# Editing a nanobody against an Actinomadura oxidase family protein

The target is a pyridoxamine 5'-phosphate oxidase family protein from Actinomadura.

Target sequence: MNDETGTRNLSRAECMALLNSETIGRVVFTDQALPAVTPVRFTVDGGDLVVRAPAAERLGAAVRGTVVAFQADRFGTAGLTGWTITVVGHARAVRSPGERVRVALGPSAPGTEYFRISCERFSGHRVDDAAAV

Starting nanobody (VHH): QVQLQESGGGLVQPGGSLRLSCAASGRTFGVIGMSWFRQAPGKEREFVAVATWKNGNTFYADSVQGRFTVSRDDAKNTVYLQMNSLKPEDTAVYYCAILIRTPSGDDPRYWGQGTQVTVSS

Computed backbone of the complex, before any changes:
Amino acid sequence: MNDETGTRNLSRAECMALLNSETIGRVVFTDQALPAVTPVRFTVDGGDLVVRAPAAERLGAAVRGTVVAFQADRFGTAGLTGWTITVVGHARAVRSPGERVRVALGPSAPGTEYFRISCERFSGHRVDDAAAV
Amino acid sequence: QVQLQESGGGLVQPGGSLRLSCAASGRTFGVIGMSWFRQAPGKEREFVAVATWKNGNTFYADSVQGRFTVSRDDAKNTVYLQMNSLKPEDTAVYYCAILIRTPSGDDPRYWGQGTQVTVSS
Repeated sequence: MNDETGTRNLSRAECMALLNSETIGRVVFTDQALPAVTPVRFTVDGGDLVVRAPAAERLGAAVRGTVVAFQADRFGTAGLTGWTITVVGHARAVRSPGERVRVALGPSAPGTEYFRISCERFSGHRVDDAAAV
Repeated sequence: QVQLQESGGGLVQPGGSLRLSCAASGRTFGVIGMSWFRQAPGKEREFVAVATWKNGNTFYADSVQGRFTVSRDDAKNTVYLQMNSLKPEDTAVYYCAILIRTPSGDDPRYWGQGTQVTVSS
């Protein structure tokens, strides 16, 4: 369909499957009327994303109940092929993540904050060299 | 480097069932997931279902949720698609695809040849 760009749109399910293979992404949010980006460890849980950030980041104060974006990607070493996925949704604090989520996110320091992002909108695509299809 | 062998397609009446299988051979290390797509005449290829390798999560297109089940054989890089309650709109060529993590890090996807599924009374 859109072979001229080397780009393929990813369905919601394909986005979730690719995110399931990753552990690091970034949250994009508004902090005092300015855009901010914070790297986070994350996992897919029940169709949502659960993210973990150090308390020293201003993420918790900035994102309670607000709309955020989450982004993850993977590109090959030449940077020409790969994929990128953006999720938009509401972020809510998680007081006590379940055992599966805690195991998936790994050990954490005291004061670590967890947030659940509802996956309300997906935007994802593959960037493919035409010869690689 | 990787070959996909699909099987199990055929003709079935509405309400019937079919089970497709797809086995990967060749370079099968690093599998992220194996998926099914389909292409009906005159339409674009569309995603159907995926079984992921890391933790066994499965994901489905809305049009098949609850009717189709994807499963995998962990030892053999093989995925199955159990199709129940088939409808005429499920008629399509069904393609297997495999997503592999390579040292280059770009997660290439490889395709099978397809198997025809026809649902008609």

Numbering is sequential along each chain, with no antibody scheme. The site includes the target helix from R12 to S21, the adjacent E22, strand residues R74 and R126, and the loop from G76 to T81. The nanobody's framework F37 and F47 and its CDR2 rest on the helix, while CDR3 reaches the strand arginines and the loop.

All structures and outcomes here are computed, not measured in an assay. Each step changes the baseline, the best design so far.

## Step 1: F59L and D106N

F59 in CDR2 rests on target A13, M16 and A17. D106 in CDR3 lies against target G76 and T81, hydrogen bonding to T81. In silico, the pair should lower affinity sharply, and the baseline stays.

No reliable complex emerges. Leucine may cover the helix less well than a phenyl ring, but its effect cannot be separated from that of D106N.

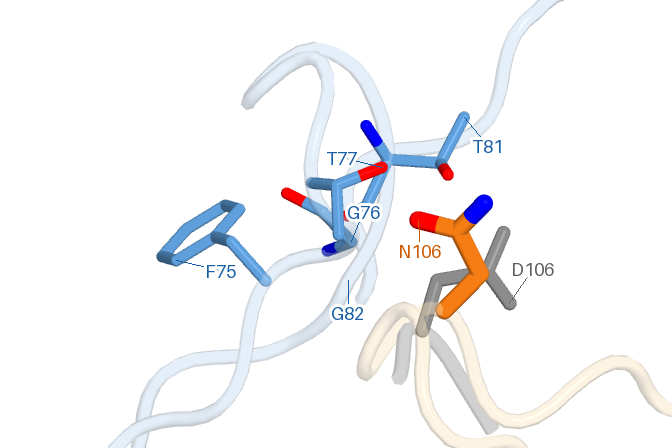
D106N overlaid on the baseline pose near target G76 and T81, with the old side chain gray, the new one orange and target residues blue. Dashes in these pictures mark polar contacts in a single prediction; the text follows the consensus of the predictions, so the two can differ.

## Step 2: D106G and R109E

D106 again starts against target G76 and T81. R109 in CDR3 forms a salt bridge with target E14 but lies against the positive R126. Compared with the baseline, this variant is predicted to be far better, and both changes carry forward.

G106 only grazes the target loop. E109 forms salt bridges with target R8 and R126, despite nearby E14 and D128. Binder D107 gains packing against target W83, while binder L99 loses its packing on target L18. Turning repulsion between arginines into attraction plausibly helps, though glycine's flexibility could also contribute.

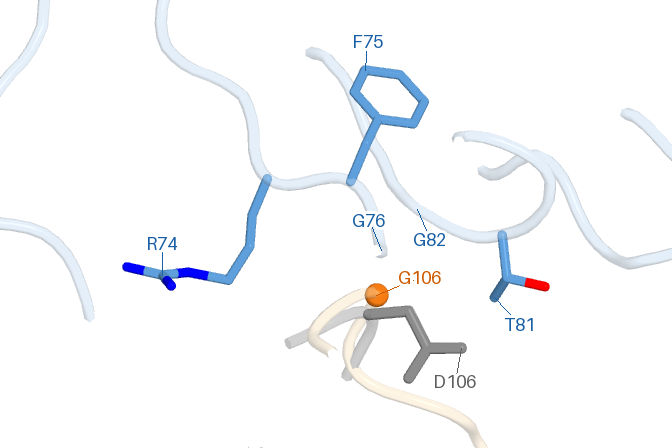
D106G beside target R74, G76 and T81.

## Step 3: G33N and P108Y

G33 in CDR1 has no steady contact, and P108 in CDR3 just brushes target R126. The predicted effect is that binding gets neither stronger nor weaker, so the baseline stays.

N33 lightly meets target A17, L18 and S21, and Y108 rests on target G79 and L80. CDR3 gains backbone hydrogen bonds to target R74 and T81 but loses its hold on T77 and W83. These gains and losses may cancel.

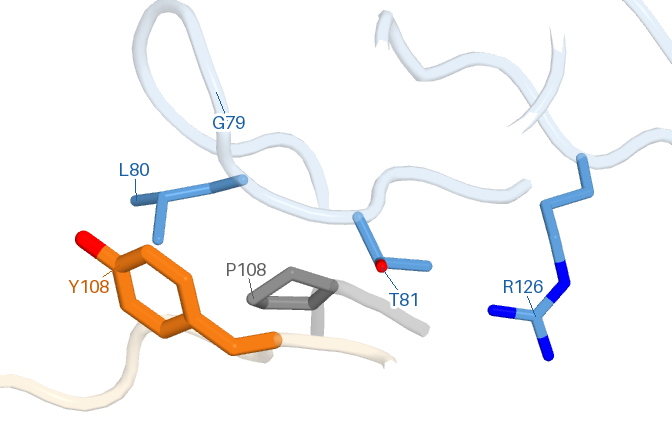
P108Y beside target G79, L80 and R126.

## Step 4: G33N

G33, which has no side chain to reach the target, now changes alone. In silico, G33N should raise affinity, and it joins the baseline.

N33 again skims target A17, L18 and S21. Target N20 trades a hydrogen bond with binder N55 for one with the backbone of binder K54. Asparagine may fill a little space over the helix and settle CDR2. By comparison, P108Y appears to have offset this benefit in step 3.

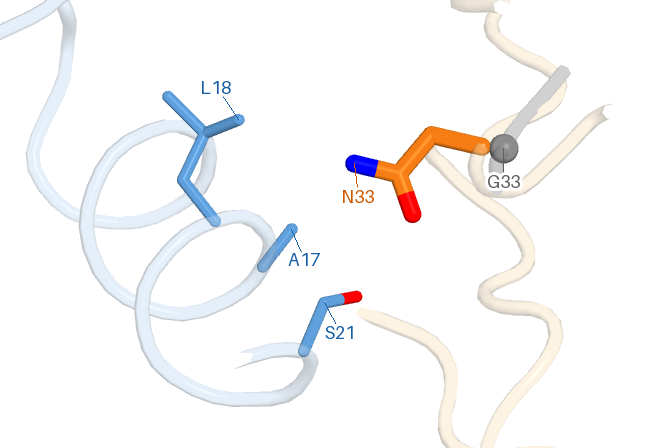
G33N beside target A17, L18 and S21.

## Step 5: R101I

R101 in CDR3 hydrogen bonds to the backbone of target S21, forms a salt bridge with E22 and lies against R74 despite their like charge. R101I is predicted to bind worse than the baseline and is dropped.

I101 makes only glancing contact with target S21 and R74. Binder W53 gains contact with target S21, but CDR2 loses packing on target A17 and hydrogen bonds to N20. A short, nonpolar side chain probably cannot replace arginine's reach and polar contacts.

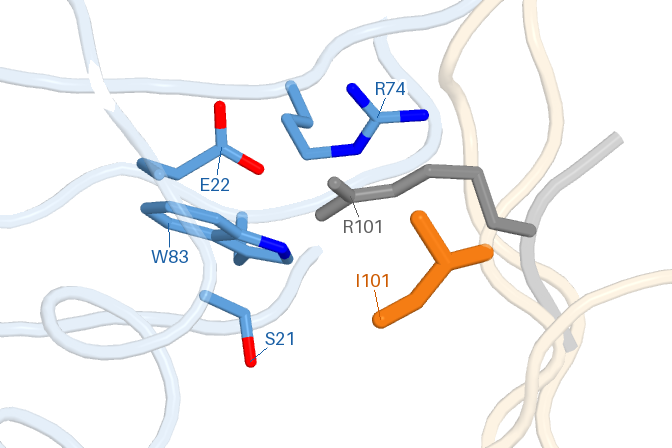
R101I beside target S21, E22 and R74.

## Step 6: N57R and G106D

N57 in CDR2 touches and hydrogen bonds to target N20. G106 skims the target loop around G76 and T81. The likely effect of the pair is much weaker predicted binding, and neither change is kept.

The model cannot place this variant confidently. Arginine might be repelled by target R100, and restoring aspartate might undo part of step 2. Either could be responsible.

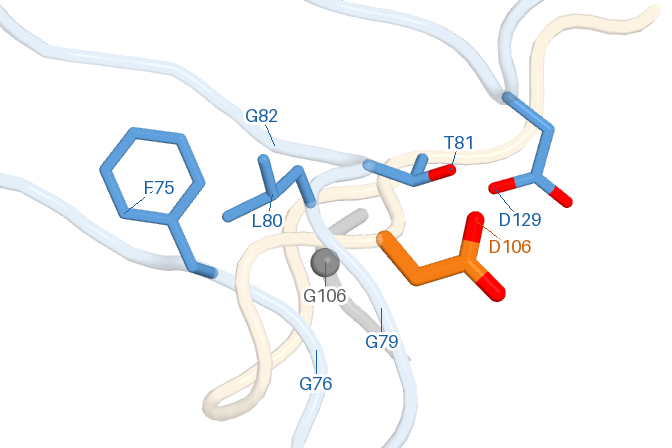
G106D overlaid on the baseline pose near target G76, L80 and T81.

## Step 7: R101G, S104L and G106Q

Within CDR3, R101 engages target S21, E22 and R74, S104 shares a backbone hydrogen bond with target T77, and G106 grazes the same loop. In silico, the three changes should lower affinity greatly. The baseline stays.

There is no dependable pose to inspect. Losing arginine is a reasonable suspect given step 5, but this combination does not isolate it.

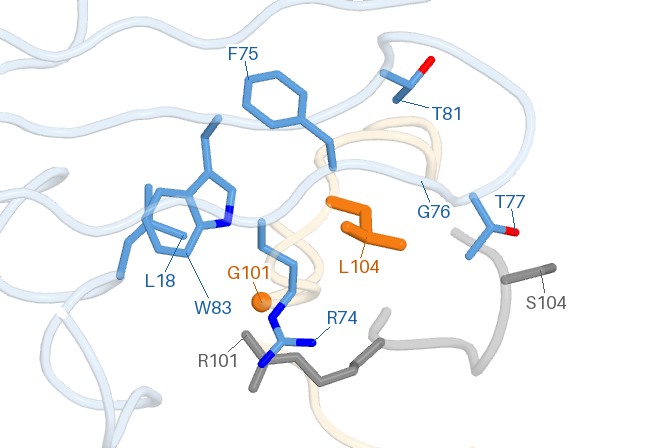
R101G and S104L overlaid on the baseline pose near target R74, T77 and W83.

## Step 8: F59M, R101Y and S104T

F59 covers target A13, M16 and A17, R101 pairs with target E22, and S104 bonds to the backbone of target T77. Against the baseline, the prediction is far worse, and the variant is set aside.

Its binding geometry is uncertain. Tyrosine cannot supply arginine's salt bridge, and methionine lacks a flat ring to lay on the helix, so both losses may matter.

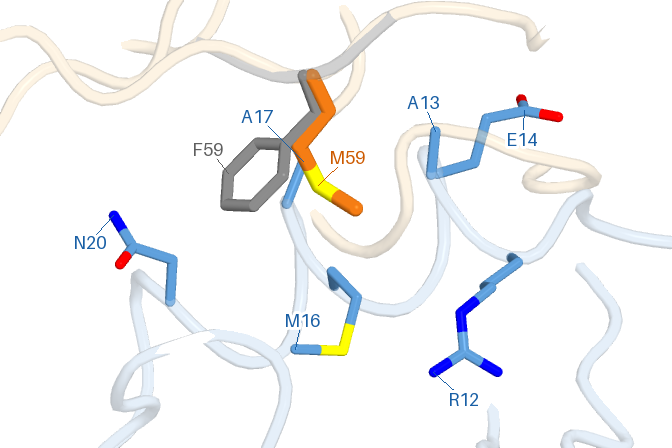
F59M overlaid on the baseline pose near target A13, M16 and A17.

## Step 9: N55W, N57Y and G106Q

N55 in CDR2 scarcely reaches target R100, N57 hydrogen bonds to target N20, and G106 sits loosely by target G76 and T81. The expected effect is stronger binding, and all three changes enter the baseline.

W55 lies against R100, V103 and A104 on a second target helix. Y57 contacts target V44 and R100, hydrogen bonding to the latter. Q106 makes only light contact, while the backbones of binder T102 and G105 gain hydrogen bonds to target R74 and G76, respectively. Added aromatic coverage is a plausible reason, although no single change can take the credit.

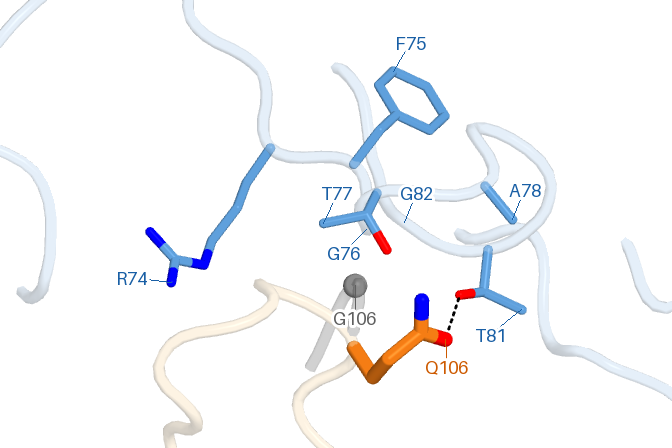
G106Q beside target G76, A78 and T81.

## Step 10: D107R

D107 in CDR3 rests against target R74 in a salt bridge, and its backbone hydrogen bonds to target R126. In silico, D107R should lower affinity steeply, so it is dropped.

No trustworthy pose results. The reversal would put a long, positive side chain near both target arginines, making repulsion and crowding likely causes.

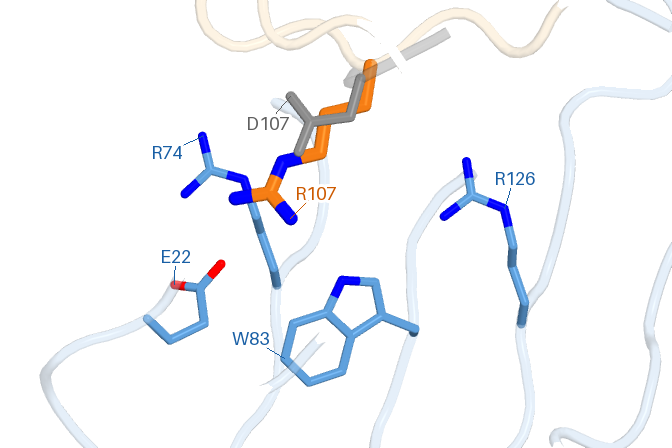
D107R overlaid on the baseline pose near target E22, R74, W83 and R126.

## Step 11: S104L

S104 holds target T77 backbone to backbone. S104L and the baseline are predicted to be about equivalent, and serine stays.

L104 keeps that bond, which probably explains the tolerance. Backbone bonds to target R74 and G76 disappear, as does binder D107's salt bridge, without an evident cost. Leucine alone is therefore unlikely to explain step 7.

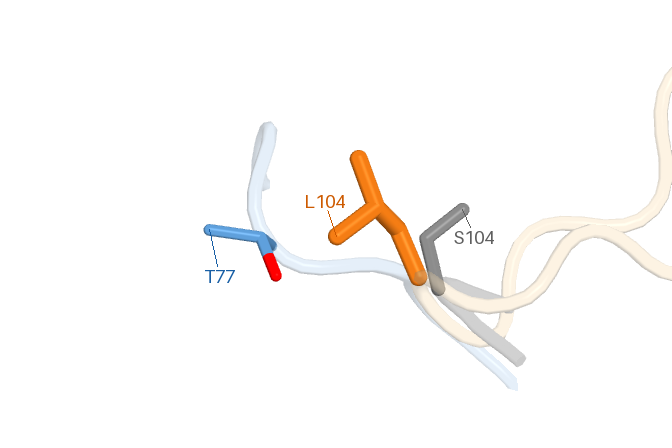
S104L beside target T77.

## Step 12: I32V, T102A and D107Y

I32 in CDR1 brushes target S21, T102's backbone bonds to target R74, and D107 engages target R74 and R126. The likely effect, as modelled, is weaker binding. The baseline stays.

V32 still brushes target S21, and A102 has no steady contact. Y107 fits against target L18, S21, R74 and W83 and hydrogen bonds to E22. Meanwhile, binder R101 loses its bonds to target S21 and E22 and its packing on R74. Tyrosine seems to gain its contacts by displacing a more useful neighbor, though the other changes may contribute.

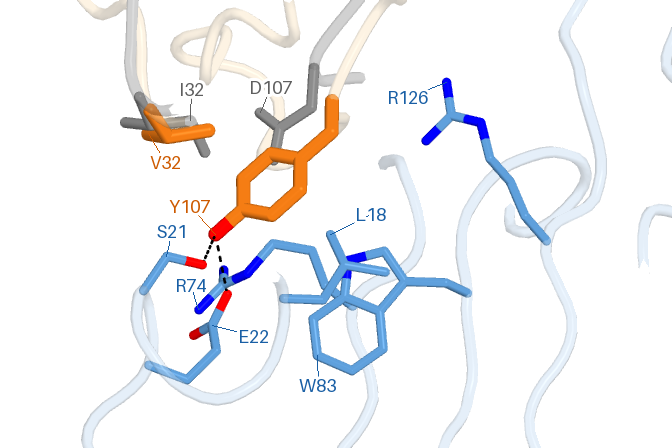
D107Y and I32V beside target S21, E22, R74 and W83.

## Step 13: N33T and K54D

N33 lightly touches target A17, L18 and S21, while K54 in CDR2 bonds to target N20 through its backbone. In silico, the pair should reduce affinity severely, and neither change is kept.

The prediction settles on no clear pose. Branched threonine might fit poorly over the helix, or the charge reversal might disturb CDR2, but the old contacts do not explain so large a loss.

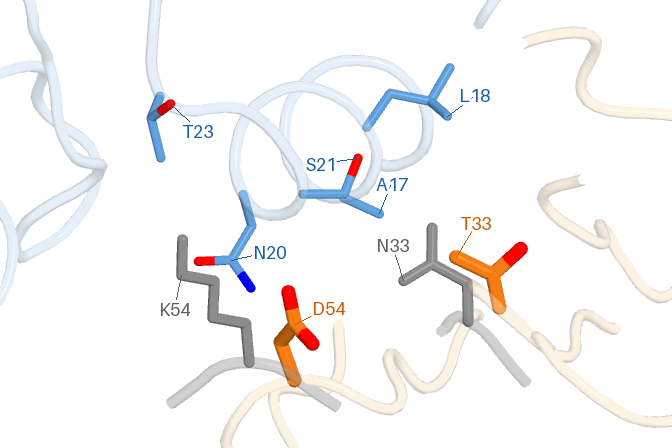
K54D and N33T overlaid on the baseline pose near target A17, N20 and S21.

## Step 14: V50A

V50 in CDR2 sits against target A17. V50A is predicted to be far worse than the baseline, so valine stays.

The variant cannot be placed reliably. Target A17 has only a methyl side chain, so trimming its partner probably leaves a gap within the helix contact.

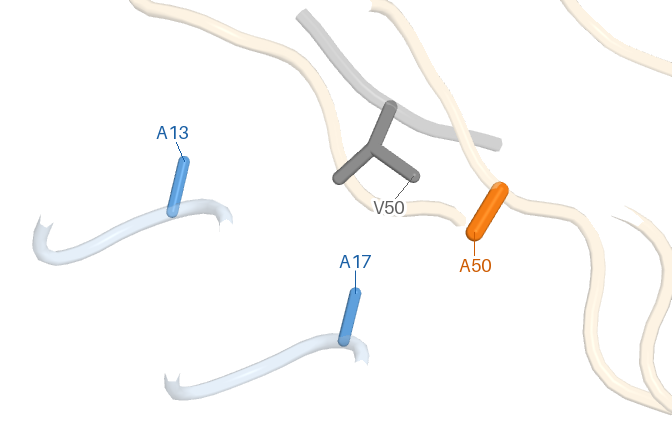
V50A overlaid on the baseline pose near target A13 and A17.

## Step 15: Y57F, R101D and S104A

Y57 contacts target V44 and R100, R101 engages target S21, E22 and R74, and S104 bonds to target T77. The expected effect is much weaker binding, and the baseline stays.

The pose shifts: F57 meets target R12, D101 pairs with target R92, and A104 has no steady partner. CDR3 also loses contacts with target R74 and G76. Repulsion between aspartate and target E22 could drive the move, although it is not tested alone.

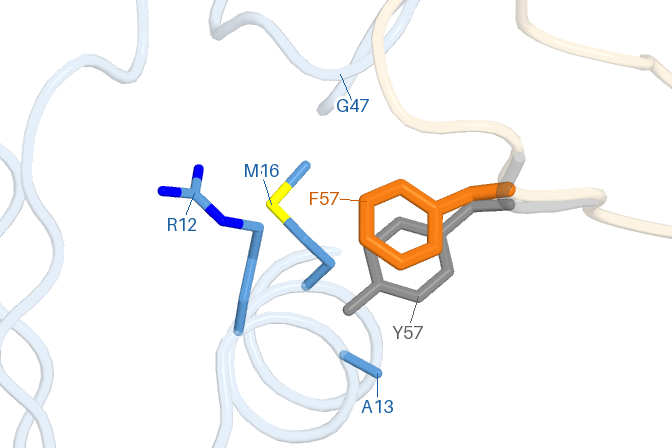
Y57F near target R12, A13 and M16, with the old binder laid onto the new pose.

## Step 16: Y57N

Y57 lies against target V44 and hydrogen bonds to target R100. In silico, restoring the starting asparagine should leave affinity about the same, so the baseline keeps tyrosine.

N57 recovers its hydrogen bond to target N20, and binder T52 gains packing there. The two arrangements seem interchangeable, suggesting that the gain in step 9 owes more to N55W, G106Q or both.

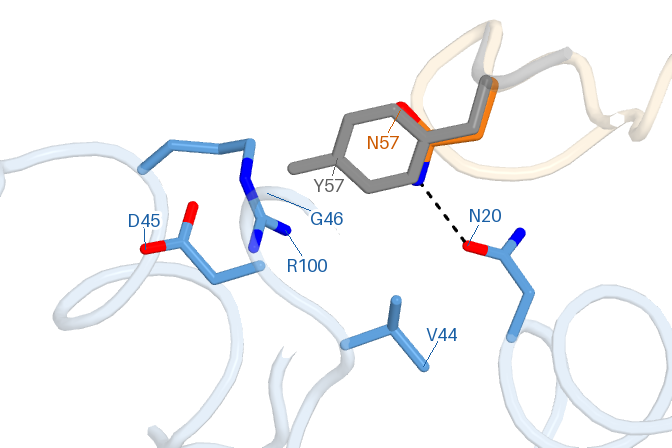
Y57N beside target N20, V44 and R100.

## The resulting design

The best design is the one from step 9, predicted to bind far better than the start. It carries G33N, N55W, N57Y, D106Q (by way of glycine) and R109E.

Final sequence: QVQLQESGGGLVQPGGSLRLSCAASGRTFGVINMSWFRQAPGKEREFVAVATWKWGYTFYADSVQGRFTVSRDDAKNTVYLQMNSLKPEDTAVYYCAILIRTPSGQDPEYWGQGTQVTVSS

In its confidently modelled interface, binder E109 pairs with target R8, and framework D62 with target R12.

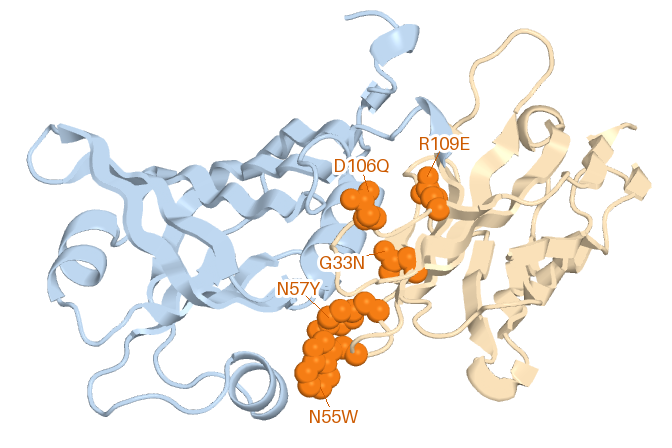
The final complex, with the target pale blue, the binder pale orange and side chains that differ from the start as orange spheres.

## What this target wants

The predictions favor close nonpolar coverage of the target helix around A13 and A17, supplied by binder F47, V50 and F59. The evidence is clearest for V50, since F59 changes only in combinations and F47 is untested. Asparagine is favored over glycine at binder position 33, and a large aromatic at 55 may help by reaching target R100, V103 and A104.

In CDR3, the predictions favor matched charges: R101 toward target E22, D107 beside target R74, and probably E109 toward target R8. There is more freedom at binder position 57, which accepts asparagine or tyrosine, and at 104, which accepts serine or leucine. Glycine and glutamine at 106 both appear in improved designs.

They argue against shrinking V50 to alanine, replacing R101, placing a positive or bulky residue at 107, and combining N33T with K54D. New contacts are of doubtful value when, as with tyrosine at binder position 107 or 108, existing ones disappear alongside them.